Q: What surface of the target does the binder cover?

A: The target is a ribosomal protein S18 acetylase RimI-like enzyme from Actinopolymorpha. The binder covers an exposed helix, the strands beside it and nearby loops, where nonpolar patches lie among charged side chains. All complexes here are modeled, so structures and binding outcomes alike are predictions, not measurements.

Q: These are the starting sequences.

Target: MTVRPFDKTADTDAVAAIDRSFRTDEAMRVSRTDDGFELTAVRTEPLTKVFPLDLDEQTDHGRWDAAWVAETTEVSSPGTVVGFAAVRFSRWNHRVELYHLYVDSAHRGRGVARALLEQIDEDPLIREQGHCLWLETSHLNVPGIRAYRALGFQPCGLDLELYGDPPSGPREIALFFARPLPQTSAP

Binder: MTKEEKGKELIEKFKKSEYKEITSEEAVEYVRSFKSEPLYLQYNQERIAYDGKEAVAQINGKWYYAILK

Here is the predicted structure of the unmutated complex.
Amino acid sequence: MTVRPFDKTADTDAVAAIDRSFRTDEAMRVSRTDDGFELTAVRTEPLTKVFPLDLDEQTDHGRWDAAWVAETTEVSSPGTVVGFAAVRFSRWNHRVELYHLYVDSAHRGRGVARALLEQIDEDPLIREQGHCLWLETSHLNVPGIRAYRALGFQPCGLDLELYGDPPSGPREIALFFARPLPQTSAP
Amino acid sequence: MTKEEKGKELIEKFKKSEYKEITSEEAVEYVRSFKSEPLYLQYNQERIAYDGKEAVAQINGKWYYAILK
């Protein structure tokens, strides 16, 4: 497994081909408590959703600031792109947003996402500019939430009103997760 | 000018400077010491942080430092 910066010229087609779908028969129910909220997985009718991909964002007002790919080192398919991560630096509040994190379905559970995040953690241009890596995901994305928790993310917020009503079915709930970025030796 | 065009231009300016190779740990220290909020740009696999005077760049997987003013 090799992680390197995304190359728009070389990698666009391969990254676009990554399977960004998830399936779930669970959703996270948000329950109010006296002083807060609880998230509980509850069973739902099976569904499949596909996450969006934005590769055109090297413009002045682009949605992410840096991106990487993970490549296989397998002898039979060396250099195959199997993962993609993109981050957006939020300077005003000193956070790094994990804007995209995708792993091809045939390579899930093999440490690809962890390798991408380790590259971000060690990156000199990013880790000194933010205190945490932060993300938003839908309450429907139970597989992703479980993966993020395994990667060290914890819930840090929610927004019941971020999304509008869909054409059919209930409104999605935005859930926010974060984990610390490594700090330097100096305070 | 797009982020991509800005990145390409700034990285080409960096490559024409009196840059020196540094370790990744030194790159962390340089970026932490920048006097102004840096501009972060990427062009293909090349990346740069620039504070208006000092720059740290990643080129061919290695890290470099230069003063561009």

Binder R47, on the second strand, touches target P5, W68 and L125 and forms a salt bridge with D123. What does R47M do?

A: It is predicted to be severely damaging, and the model finds no reliable placement for the binder. Methionine is long but uncharged, so losing the pairing with D123 probably contributes.

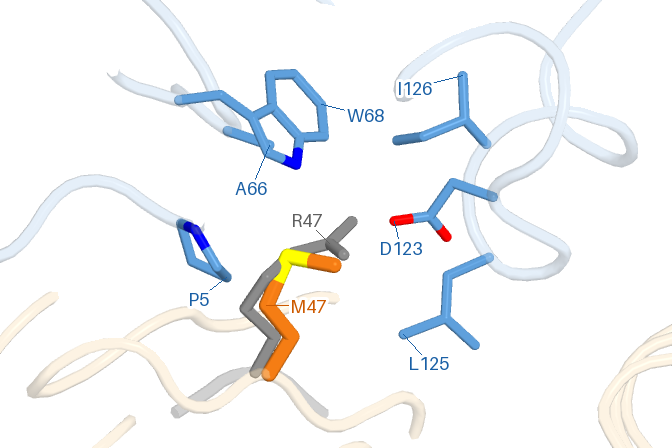
R47M near target P5, W68, D123 and L125, with the old side chain gray, the new one orange and target residues blue. Dashes in these pictures mark polar contacts in a single prediction; the description keeps to bonds found in a majority of the models.

Q: Binder K13, in the first helix, has no lasting target contact, while loop residue Q45 touches target P5 and hydrogen-bonds to D7. What about K13R with Q45G?

A: The pair is predicted to be advantageous and becomes the best design so far. R13 also stays off the target. G45 makes a backbone hydrogen bond with target F6, though binder N44 loses its bond to the K8 backbone. Glycine may let the loop settle closer, but neither substitution is assessed alone.

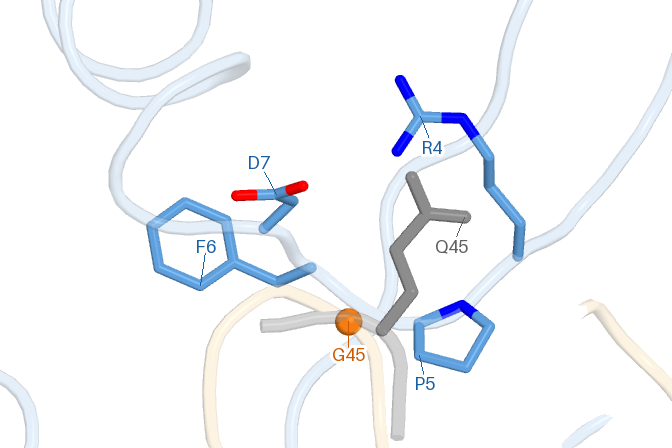
Q45G beside target P5, F6 and D7.

Q: Binder Q42, on the first strand, hydrogen-bonds to the backbone of target F6 and A67. How does Q42I fare?

A: The calculation strongly disfavors it, leaving the binding arrangement uncertain. Isoleucine has no side-chain amide, so those backbone groups presumably lose their partner.

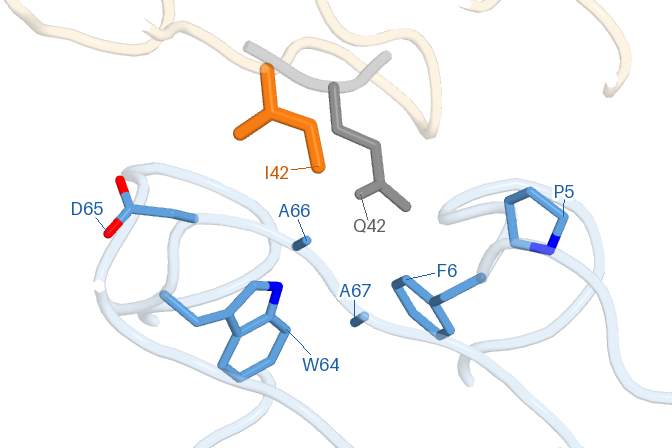
Q42I near target F6 and A67.

Q: Binder R32, in the second helix, forms a salt bridge with target E128 and a hydrogen bond with T184. Loop residue E37 pairs with target R91. What follows from R32E and E37M?

A: Together they are expected to hurt. E32 keeps the T184 bond but puts negative charge beside E128, and M37 touches R91 without a salt bridge. Either electrostatic change could be responsible.

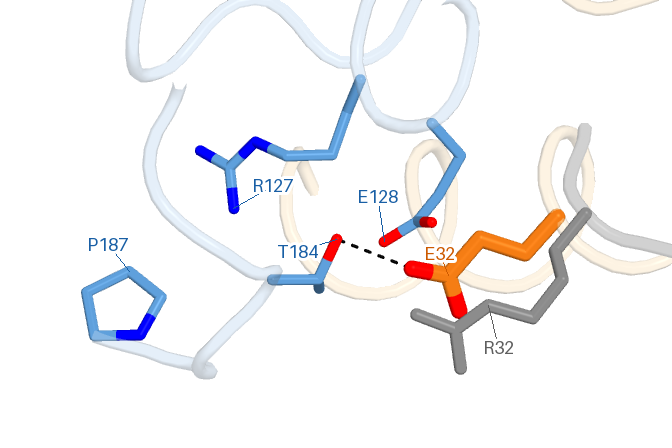
R32E near target E128 and T184.

Q: Binder A27, in the second helix, rests against target P124. What if A27E accompanies E37A, at the position paired with R91?

A: This design is far less likely to bind, by the model, and has no dependable docked structure. Glutamate may be too large and polar beside proline, while alanine cannot pair with R91. Their effects cannot be separated.

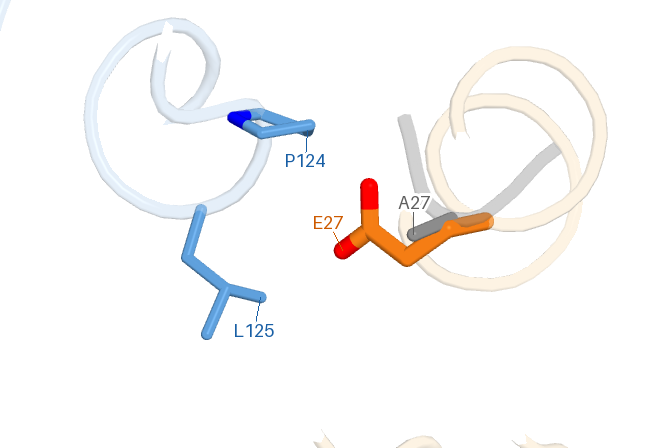
A27E beside target P124 and L125.

Q: Binder Y40, on the first strand, contacts target F89, R91 and L125 and hydrogen-bonds to Q129. And Y40W?

A: It is predicted to be highly deleterious, with no trustworthy complex emerging. Tryptophan lacks the hydroxyl, and its broader ring may not fit.

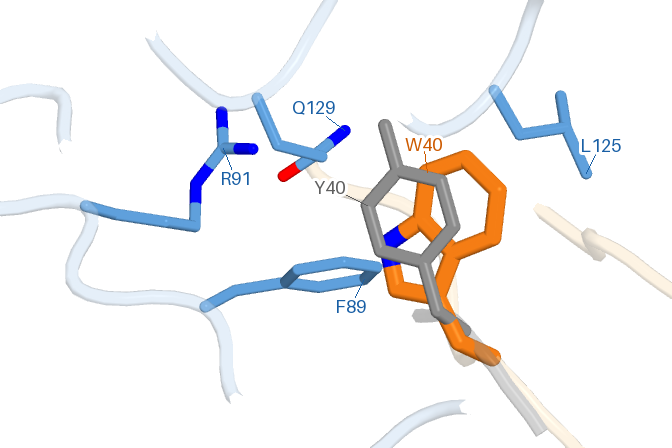
Y40W among target F89, R91, L125 and Q129.

Q: Binder R47 now touches target P5 and L125 and pairs with D123. What does R47K do?

A: It is expected to hurt badly, and the binder's position becomes uncertain. Positive charge alone seems insufficient; arginine's reach and flat, hydrogen-bonding guanidinium group probably matter too.

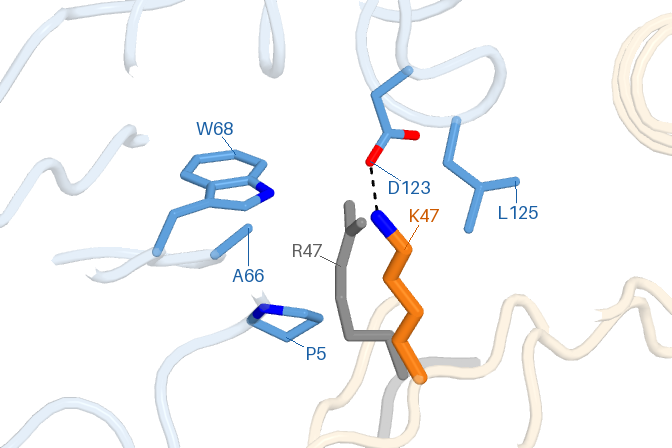
R47K near target P5, D123 and L125.

Q: Binder E25, in the second helix, makes no consistent target contact. What about E25D?

A: The calculation favors it, and it joins K13R and Q45G in the best design so far. D25 forms a salt bridge with target R127, and binder S24 hydrogen-bonds to the same arginine. Binder V28 and Y40 gain contacts with E128, although R32 loses its salt bridge there. The shorter acid may hold R127 where both S24 and D25 can engage it.

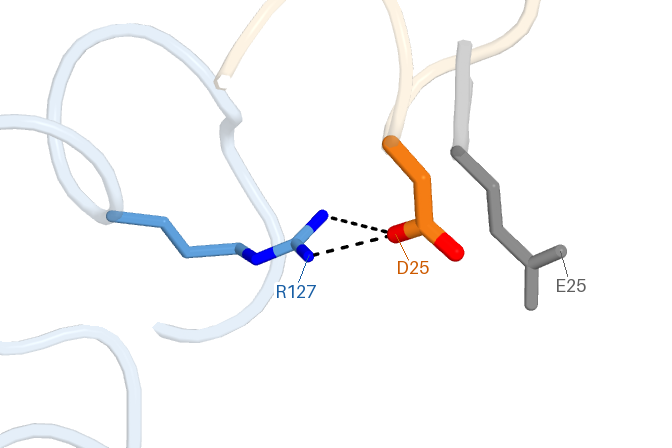
E25D beside target R127.

Q: How do A27F, at the contact with target P124, and Q42M, at the bonds to the F6 and A67 backbone, fare together?

A: They are predicted to be very damaging, and no convincing placement results. Phenylalanine may crowd P124, and methionine, like isoleucine, cannot replace glutamine's hydrogen bonds.

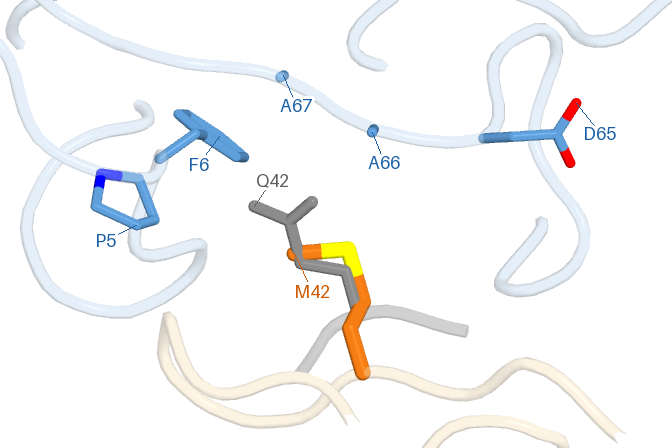
Q42M near target F6 and A67.

Q: Binder loop residue N44 only grazes target D7 and T9, while R47 touches P5 and pairs with D123. What about N44D with R47K?

A: The combination is strongly disfavored by the calculation. K47 keeps the D123 salt bridge here but loses the P5 contact, and D44 brings like charge near D7. Since R47K is damaging alone, N44D's share is unclear.

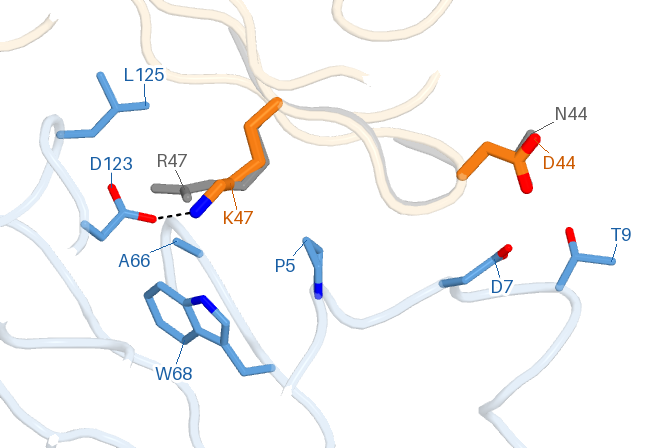
R47K and N44D with target P5, D7, T9 and D123.

Q: In that same loop, binder G45 now lightly brushes target P5, F6 and D7. What happens with N44M and G45M?

A: The design is less likely to bind, by the model. M44 contacts target T9 and M45 contacts R4, P5 and D7, but binder R47 leaves P5. The added bulk may disturb how the loop and adjoining strand sit.

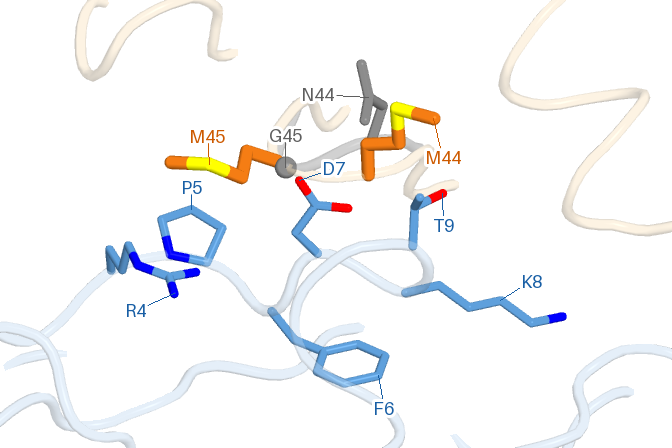
G45M and N44M with target R4, P5, D7 and T9.

Q: Binder A27 touches target P124, and R47 meets P5 and D123. What do A27V and R47V do?

A: They are predicted to be severely deleterious. V27 reaches L125 as well as P124, and V47 still touches P5, but the D123 salt bridge disappears, as do the bonds from binder S24 and D25 to R127. Losing R47 is a plausible cause, given its other replacements, though V27 may contribute.

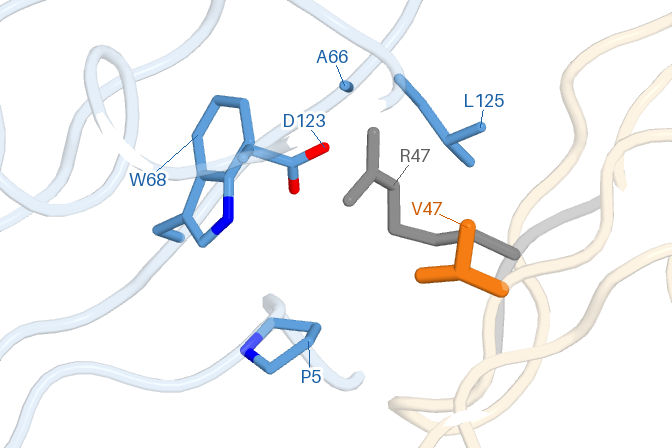
R47V near target P5 and D123.

Q: Binder A49, on the second strand, lies against target L125. How does A49V fare?

A: It is expected to hurt greatly. V49 still touches L125, while binder S24 and V28 lose their contacts with R127. The branched side chain may overfill a tight spot and shift the neighboring helix.

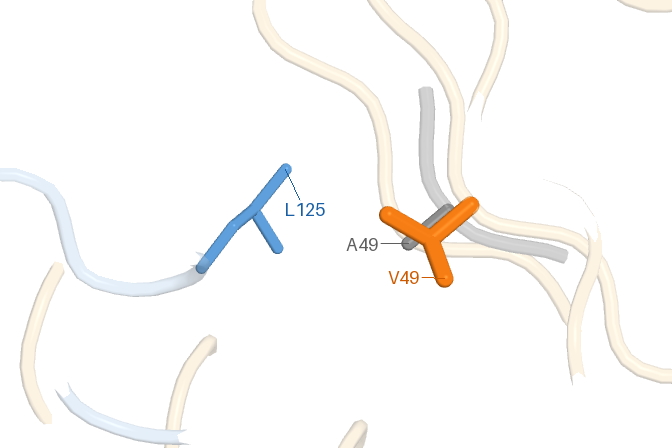
A49V against target L125.

Q: Binder D25 pairs with target R127, and R32 touches E128 and T184 and bonds to the S185 backbone. What about D25N with R32P?

A: The calculation disfavors the pair. N25 has no lasting contact, the S24 bond to R127 goes, and P32 hardly reaches E128. Lost charge, lost reach and proline's tendency to disrupt helices could all contribute.

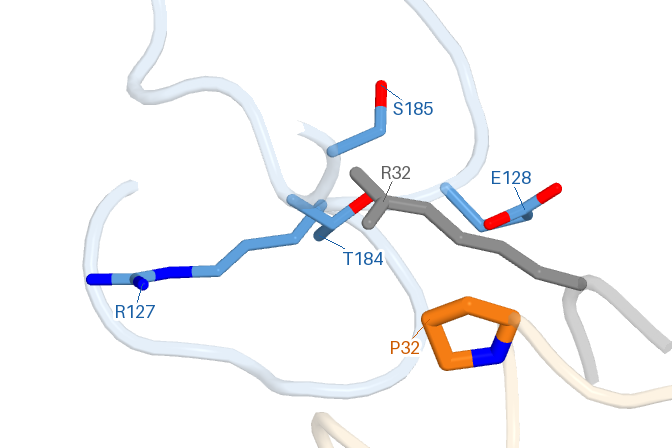
R32P near target E128, T184 and S185.

Q: Binder E37 now simply touches target R91, while Y40 contacts F89 and L125 and hydrogen-bonds to E128 and Q129. What follows from E37D and Y40L?

A: They are predicted to be damaging. D37 keeps the R91 contact, but L40 only skims D65, R91 and L125, and the S24 and D25 bonds to R127 vanish. The missing ring and hydroxyl are the likelier cause, though neither substitution is isolated.

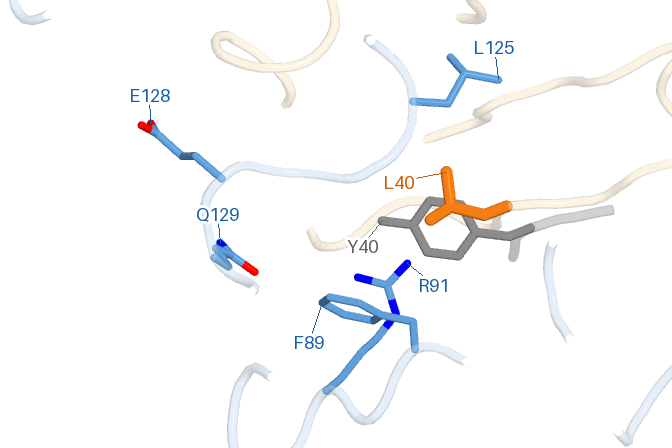
Y40L among target F89, L125, E128 and Q129.

Q: Binder W63, on the fourth strand, covers target P124 and L125. And W63I?

A: That design is much less likely to bind, by the model. I63 touches only P124, and binder A49 also loses L125, although R47 gains it. Isoleucine is probably too small to cover this nonpolar patch.

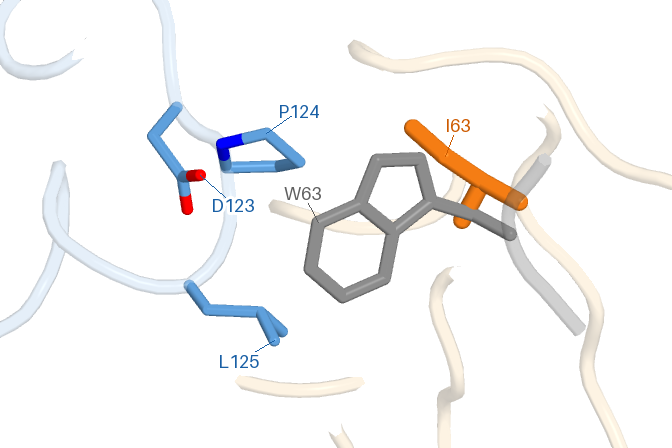
W63I beside target P124 and L125.

Q: Binder D25 pairs with target R127, and loop residue P38 rests on R91. What do D25E and P38G do?

A: They are expected to hurt. The restored E25 does form a salt bridge with R127 here, but the S24 bond is lost. G38 hydrogen-bonds to R91 through its backbone, while binder E37 loses that contact. A less suitable acid length or a looser loop could explain the result.

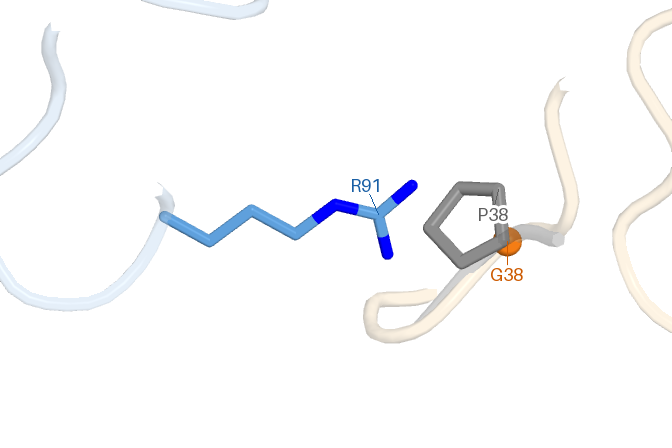
P38G beside target R91.

Q: Which design is best overall?

A: The one carrying K13R, E25D and Q45G. It is predicted to be far more favorable than the start, with a confidently modeled interface.

Its sequence: MTKEEKGKELIERFKKSEYKEITSDEAVEYVRSFKSEPLYLQYNGERIAYDGKEAVAQINGKWYYAILK

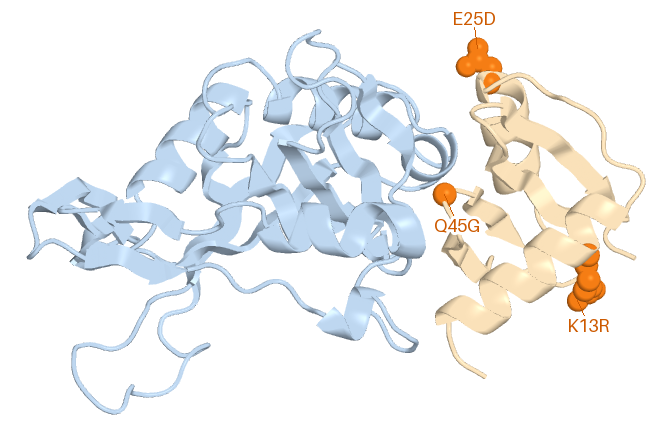
The final complex, with the target pale blue, the binder pale orange and side chains that differ from the start as orange spheres.

Q: What does this target want from a binder?

A: The predictions favor close nonpolar coverage of target P124 and L125, with a large aromatic at binder position 63, alanine at 49 and probably alanine at 27. Around that patch, they favor arginine at 47 for target D123, glutamine at 42 for the F6 and A67 backbone, tyrosine at 40 for F89, L125, E128 and Q129, and aspartate at 25 beside S24 for R127. Evidence from paired substitutions more tentatively supports binder G45, R32, E37 and P38.

The predictions weigh against added bulk at 40 or 49, shrinking 63, replacing the polar groups at 42 or 47 with nonpolar ones, and even swapping R47 for lysine. Placing acids beside target D7 or E128 also looks unwise, though those substitutions appear only in pairs.